# Designing a minibinder against ClpS

An isoleucine on a β-strand of ClpS, the ATP-dependent Clp protease adapter protein, offers a binder both a backbone to pair with and a nonpolar side chain to rest against. It lies in the site addressed here by a 66-residue minibinder.

Target sequence: MHNYTNLAMEKTRTKPAKSELKKPSRFQVLLLNDDYTTMEFVIQVLQQFFDKTEESAYAIMLKVHIDGEGVCGIYSFDVAQTKISQVINFSRQNEQPLMCVIRELDLT

Starting binder: QLTLEEQIARIAAKEADRLASSEDDWYAIAGPVDDPGDGTTYVAFFYFRREKDGWKLVEVTLRKLQ

Predicted starting complex, target first:
Amino acid sequence: MHNYTNLAMEKTRTKPAKSELKKPSRFQVLLLNDDYTTMEFVIQVLQQFFDKTEESAYAIMLKVHIDGEGVCGIYSFDVAQTKISQVINFSRQNEQPLMCVIRELDLT
Amino acid sequence: QLTLEEQIARIAAKEADRLASSEDDWYAIAGPVDDPGDGTTYVAFFYFRREKDGWKLVEVTLRKLQ
């Protein structure tokens, strides 16, 4: 119902859809693997934006490389979006095509 | 140069193909899009829900980079 008809209006609204707030209060942020973003850049992102030690950042980078994605942290929805915006901006400035994922945290 | 709507449609189609093998029920992905009119860059958040005939894009939100 909300598919294509929302696209032209989103520039002026900037709010998430109500259905995403039904309620898990915590969300995982992940980095996605791609063939172009360097391993060194992934480590830098993890240290700078997700407060990882070098050792932890390396471990997460390996998960991204091997499994296709790696969990960077768990946040509220608004914080996750802010973190992702910062990462995407930084990646664009460094010409890295890194993309991010938000996934609901399964508390079980 | 693609309009914002065309950029969004291309990214959504590409991500729907990527999601074909996923076992999740809800998924969001984020990446940059550019407004060709004034060069403003947004982070676009694409929200997908899995339905029985495939993944559906249920919302896109844009967040202006600061």
């Amino acid at each position: 119902m909300h598919n294509y008809t929302n696209l032209a209006m989103e520039k002026t609204r900037t709010k998430p859809a109500k259905s995403e707030l039904k309620k898990p209060s915590r969300f995982q942020v992940l980095l996605l693997n791609d063939d172009y973003t360097t391993m060194e850049f992934v480590i830098q992102v993890l240290q700078q934006f997700f407060d990882k030690t070098e050792e932890s950042a390396y471990a997460i980078m390996l998960k991204v490389h091997i499994d296709g994605e790696g969990v960077c942290g768990i946040y509220s929805f608004d914080v996750a979006q802010t973190k992702i915006s910062q990462v995407i901006n930084f990646s664009r400035q460094n010409e890295q095509p890194l993309m991010c994922v938000i996934r609901e945290l399964d508390l079980t | 140069q693609l309009t914002l709507e065309e950029q969004i449609a291309r990214i959504a189609a590409k991500e729907a193909d990527r999601l074909a093998s996923s076992e999740d029920d809800w998924y969001a992905i984020a990446g940059p899009v550019d407004d060709p009119g004034d060069g403003t860059t947004y982070v676009a958040f694409f929200y997908f829900r899995r339905e029985k005939d495939g993944w559906k894009l249920v919302e896109v939100t844009l967040r202006k980079l600061q």

Every verdict on binding comes from a computed assessment of a predicted structure, and nothing is measured.

That isoleucine is target I102. In the binder's first strand, A28 and A30 form backbone hydrogen bonds with target I102 and C100, while the second strand lies against the target helix running from F77 to R92. Each mutant carries substitutions in the binder and is compared with the running best, initially the starting design.

Mutant 1. In the binder's first strand, P32 rests on target I88, and D35 has no lasting target contact. Could you say whether P32R/D35N is a favourable change? Result: No, it is predicted to be strongly unfavourable and is dropped. No reliable complex emerges. A long, charged arginine may suit the nonpolar I88 less well than compact proline does, though D35N could also contribute.

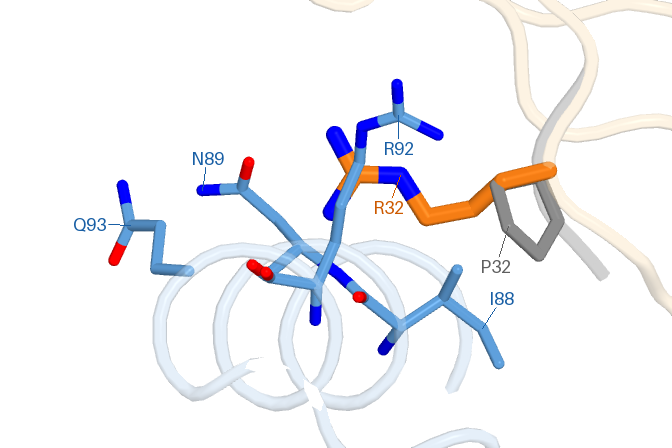
P32R is laid onto the earlier design's pose, with the old side chain gray, the new one orange, and target I88, N89, R92 and Q93 blue. Here and below, any dashes link polar atoms that lie close in one sampled model; the text follows the consensus of the predictions, so the two can differ.

Mutant 2. Binder Y47, in the second strand, lies against target F77 and hydrogen-bonds to target Q81. Does Y47F damage binding? Result: It does; predicted binding suffers, and tyrosine stays. The mutant's placement is uncertain. Phenylalanine keeps the ring but lacks the hydroxyl, which suggests that the hydrogen bond to Q81 is useful.

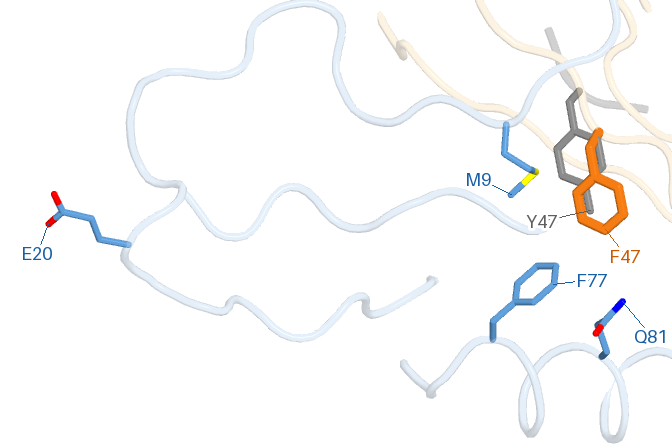
Y47F is shown with target M9, E20, F77 and Q81.

Mutant 3. Binder E59 sits in the third strand with no persistent partner on the target. Is binding diminished in the E59L mutant? Result: Yes, predicted binding is greatly diminished, so the running best is unchanged. No dependable bound arrangement is found, and the contacts do not explain the loss.

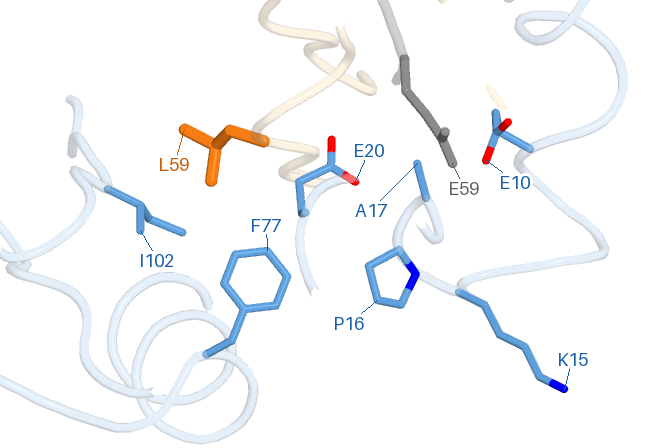
E59L is overlaid on the earlier design's pose, with target E10, K15, P16, A17 and E20.

Mutant 4. Binder L4 belongs to the first helix and makes no regular contact with ClpS. Is the interaction likely to be reinforced by L4P? Result: No, it is predicted to be severely undermined, and leucine is retained. The binder has no well-defined position on the target. Proline lacks the amide hydrogen used in helical hydrogen bonding, so the damage may act through the binder's own fold.

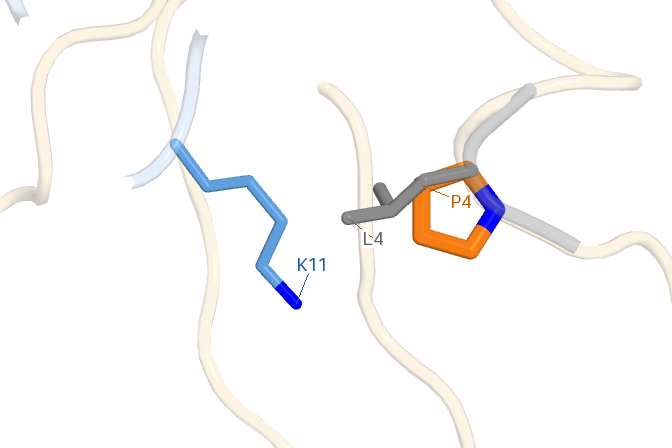
L4P is overlaid on the earlier design's pose, with target K11.

Mutant 5. Binder F45, in the second strand, nestles against target Q81, I84 and I102, while binder L65, in a loop, touches target N89. Is the binder worse after F45Y/L65S than the running best? Result: Yes, it is predicted to bind far worse and is discarded. The complex cannot be modelled with confidence. Tyrosine may bury a hydroxyl beside the target's isoleucines, and serine gives up leucine's packing surface. Either could be responsible.

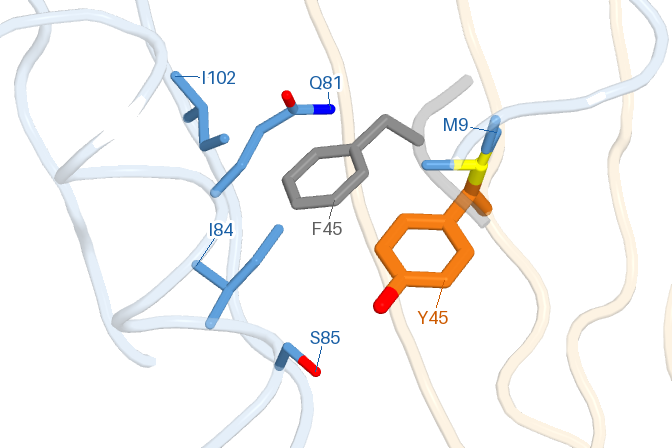
F45Y is shown with target Q81, I84, S85 and I102.

Mutant 6. Binder V58, in the third strand, has no lasting contact with the target. Would you call V58E a favourable change? Result: Yes, it is predicted to be highly favourable and becomes the running best. E58 itself only grazes target N6 and A17. Nearby, however, binder L57 now meets target Y4, and binder V60 forms backbone hydrogen bonds with target N6 and A8. The gain therefore seems indirect: glutamate may favour an arrangement in which the target's N-terminal segment runs alongside the third strand.

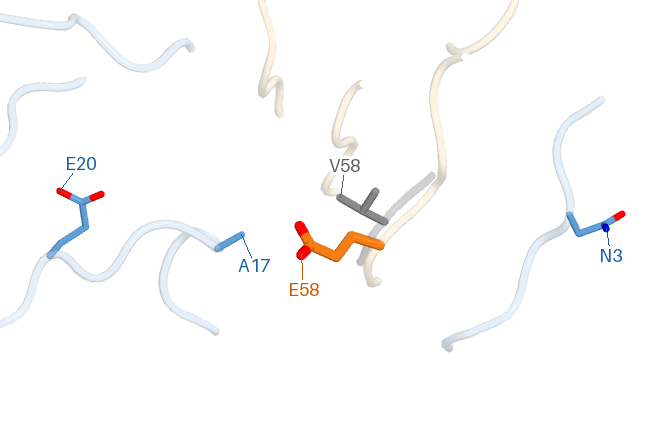
V58E is shown with target N3, A17 and E20.

Mutant 7. Binder D34, in the first strand, forms a salt bridge with target R92, while binder W55, in the third, has no consistent target partner. Does D34T/W55F damage binding? Result: It does; computed binding suffers, and neither substitution is kept. Neither new residue holds a target contact. Binder Y27 gains a hydrogen bond to target R103, but binder R18 and I29 lose their packing against target L32, and I29 also leaves target M99. The missing salt bridge is a plausible cause, although its effect cannot be separated from that of W55F.

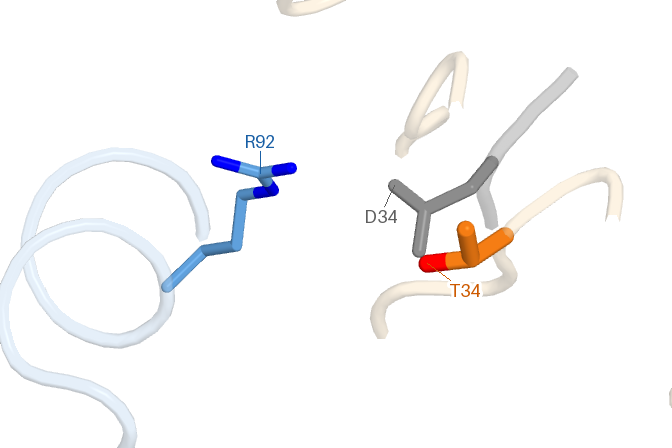
D34T is shown with target R92.

Mutant 8. In the binder's first strand, Y27 leans on target V101. In its third, V60 touches target Y4 and L7 and pairs with the backbone of N6 and A8. Is binding diminished in the Y27H/V60M mutant? Result: Yes, predicted binding falls sharply, and the running best stands. No trustworthy complex is available to inspect. Methionine favours strands less than valine does and may loosen the pairing, but histidine's part is unresolved.

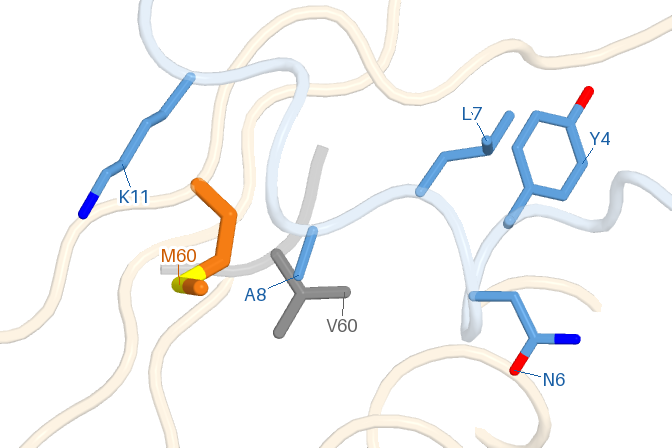
V60M is shown with target Y4, N6, L7 and A8.

Mutant 9. In the running best, third-strand E59 touches target N6, and loop residue L65 lies against target N89 and R92. Is the interaction likely to be reinforced by E59P/L65F? Result: No, it is predicted to be badly undermined, and the pair is set aside. The binding geometry is uncertain. Proline may distort the strand just beside binder V60 and its backbone bonds, while phenylalanine may fit poorly against the target helix.

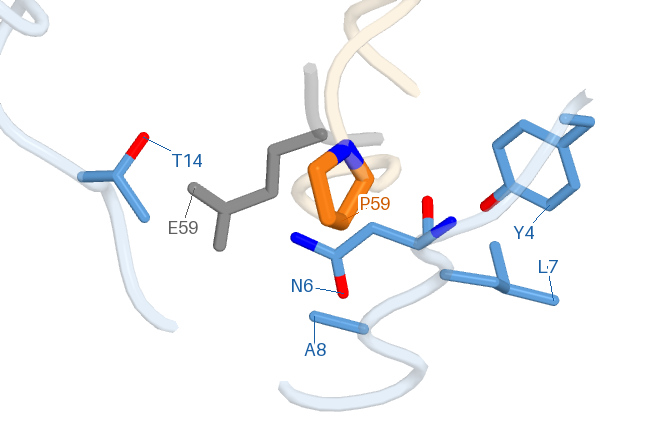
E59P is overlaid on the earlier design's pose, with target Y4, N6, L7 and A8.

Mutant 10. Binder A28, in the first strand, both touches target I102 and pairs with its backbone, and binder L65 meets target N89 and R92. Does A28E/L65T make a worse binder than the running best? Result: Yes, it is expected to bind much worse and is not carried forward. It finds no convincing placement. Glutamate may force bulk and charge into a tight, nonpolar spot, though the shorter threonine at position 65 could also cost packing.

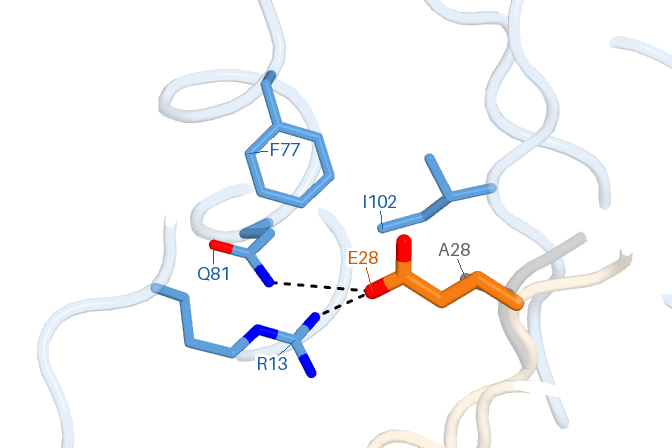
A28E is shown with target R13, F77, Q81 and I102.

Mutant 11. Binder R49, in the second strand, reaches target A17, while binder K56, in the third, makes no sustained target contact. Could you say whether R49Y/K56S is favourable? Result: No, it is predicted to be unfavourable, and the original residues stay. Neither new side chain engages the target steadily, and binder V60 loses its backbone bonds to target N6 and A8 and its contact with L7. Removing these positive charges may indirectly unsettle the target's N-terminal segment.

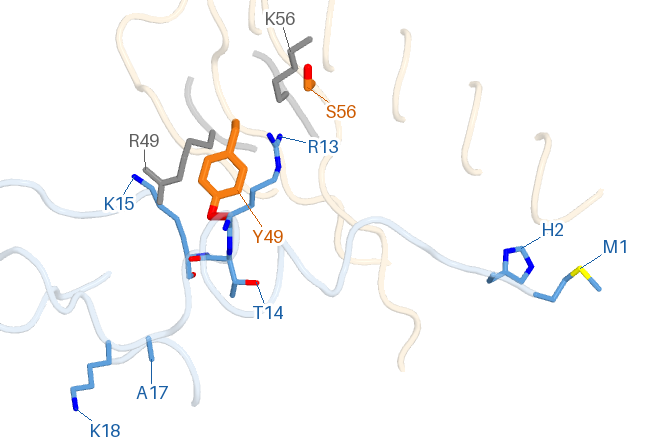
R49Y/K56S is shown with target M1, H2, R13, K15 and A17.

Mutant 12. Binder A28 still sits against target I102, and binder L65 against target N89 and R92. Does A28L/L65F damage binding? Result: It does; modelled binding suffers heavily, and the mutant is rejected. No reliable complex results. Leucine is nonpolar yet fares poorly, as glutamate does, which hints that space is limited at position 28. Both mutants also replace L65, however, so neither isolates the alanine.

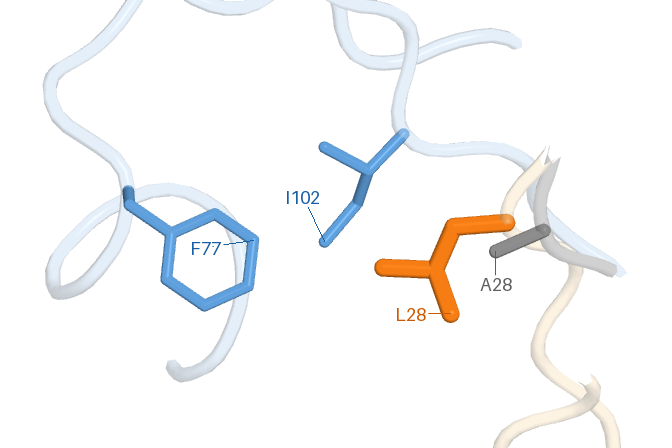
A28L is shown with target F77 and I102.

Mutant 13. Binder Y27 rests on target V101, and binder R63, in the third strand, touches and hydrogen-bonds to target S85. Is binding diminished in the Y27Q/R63E mutant? Result: No, predicted binding is enhanced, and this becomes the running best. Q27 keeps the V101 contact and E63 the hydrogen bond to S85, although packing is lost between binder D24 and target R103, and between binder I29 and target L32 and M99. These contacts do not explain the gain. Glutamate may suit nearby target R13 better than arginine does, but neither substitution can take sole credit.

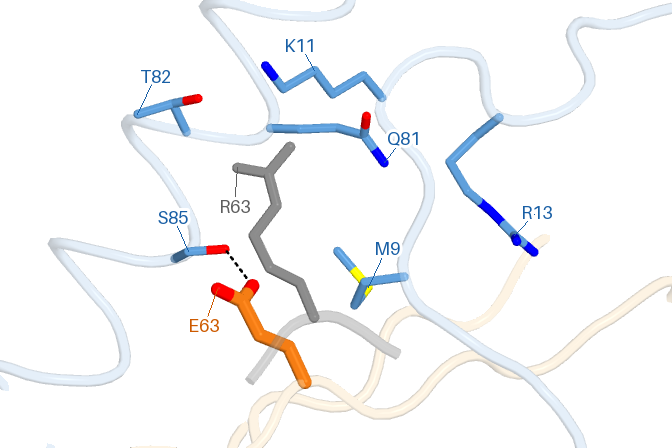
R63E is shown with target K11, R13, Q81 and S85.

Mutant 14. Binder I8, in the first helix, contacts target Y4, while binder I29, in the first strand, only brushes target L32, M99, C100 and V101. Is the interaction likely to be reinforced by I8T/I29G? Result: No, it is predicted to be greatly undermined, so both isoleucines remain. The bound position is unclear. Flexible glycine may destabilise the strand between binder A28 and A30, which pair with the target, and threonine offers Y4 less nonpolar surface.

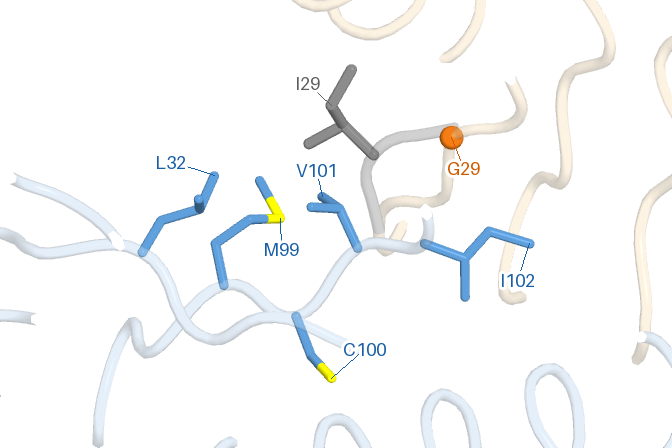
I29G is shown with target L32, M99, C100 and V101.

Mutant 15. Binder D25 lies in a loop without a regular target partner, and binder F45 at this stage touches target Q81 and I84. Is the binder worse after D25N/F45W than the running best? Result: No, it is predicted to bind better and takes over as the running best. W45 keeps those contacts and also reaches target I102, while binder W26 picks up target E104. N25 still has no lasting contact. The larger ring plausibly fills the space between the target's helix and strand, though D25N may help by adjusting its neighbour W26.

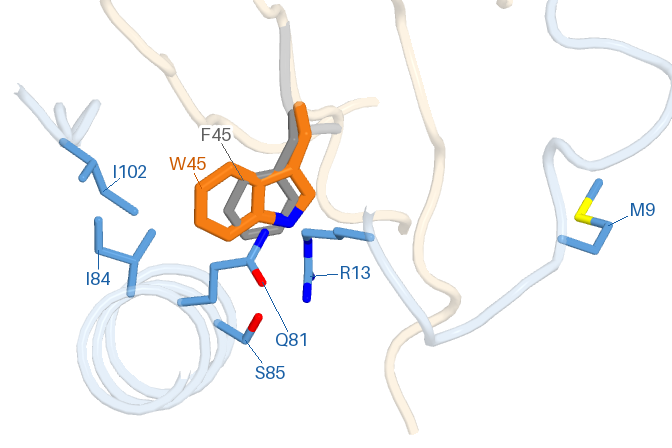
F45W is shown with target Q81, I84, S85 and I102.

Mutant 16. Binder R18, in the first helix, touches target L32 and forms a salt bridge with target E69. Binder W26, in the first strand, spreads across target F27, F77, I102, R103 and E104. Would you call R18Y/W26R favourable? Result: No, it is predicted to be very unfavourable and is dropped. No credible complex emerges. Arginine probably cannot replace tryptophan's broad ring on this partly aromatic surface, and tyrosine cannot keep the salt bridge. Their separate costs are unknown.

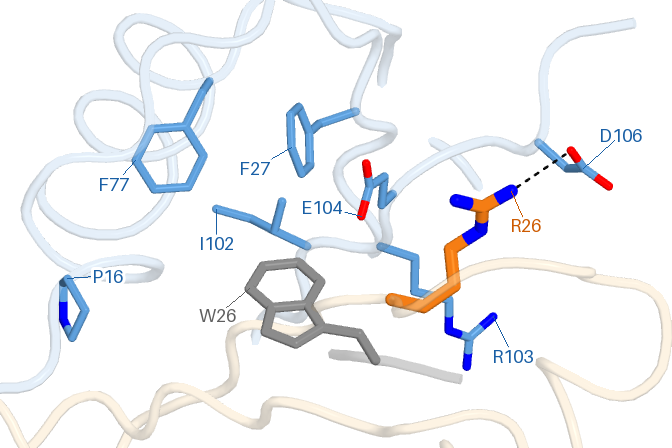
W26R is shown with target F27, F77, I102, R103 and E104.

The best design overall is mutant 15, which carries D25N/Y27Q/F45W/V58E/R63E and is predicted to bind far better than the start, with a confidently modelled interface.

Final binder: QLTLEEQIARIAAKEADRLASSEDNWQAIAGPVDDPGDGTTYVAWFYFRREKDGWKLEEVTLEKLQ

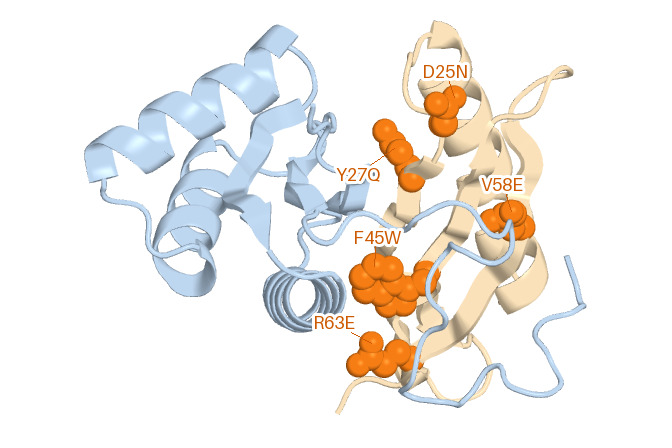
The whole final complex is shown with the target pale blue, the binder pale orange, and side chains that differ from the start as orange spheres.

The predictions favour a binder whose first strand pairs with target C100 and I102, with small alanines at binder positions 28 and 30 and a strand-forming isoleucine between them. Large aromatic residues surround this pairing: binder W26 covers the surface around target F27 and F77, W45 spans target Q81, I84 and I102, and Y47 offers its hydroxyl to target Q81. Nonpolar binder P32 and V43 meet target I88, and binder L65 meets target N89.

Around the rim, the predictions favour complementary charges. In the final model, binder D24, D34 and E63 form salt bridges with target R103, R92 and R13, respectively, and binder R18 with target E69. Glutamate at binder position 58 is the only substitution that improves predicted binding when made alone, although the backbone bonds that arrive with it are not among the final model's steady contacts.

The predictions argue against proline at binder position 4, leucine at 59 and removal of the Y47 hydroxyl. With less certainty, because the substitutions come in pairs, they also disfavour glycine at 29, proline at 59, bulk at 28, arginine at 26 or 32, tyrosine at 45, and replacement of D34, V60 or L65.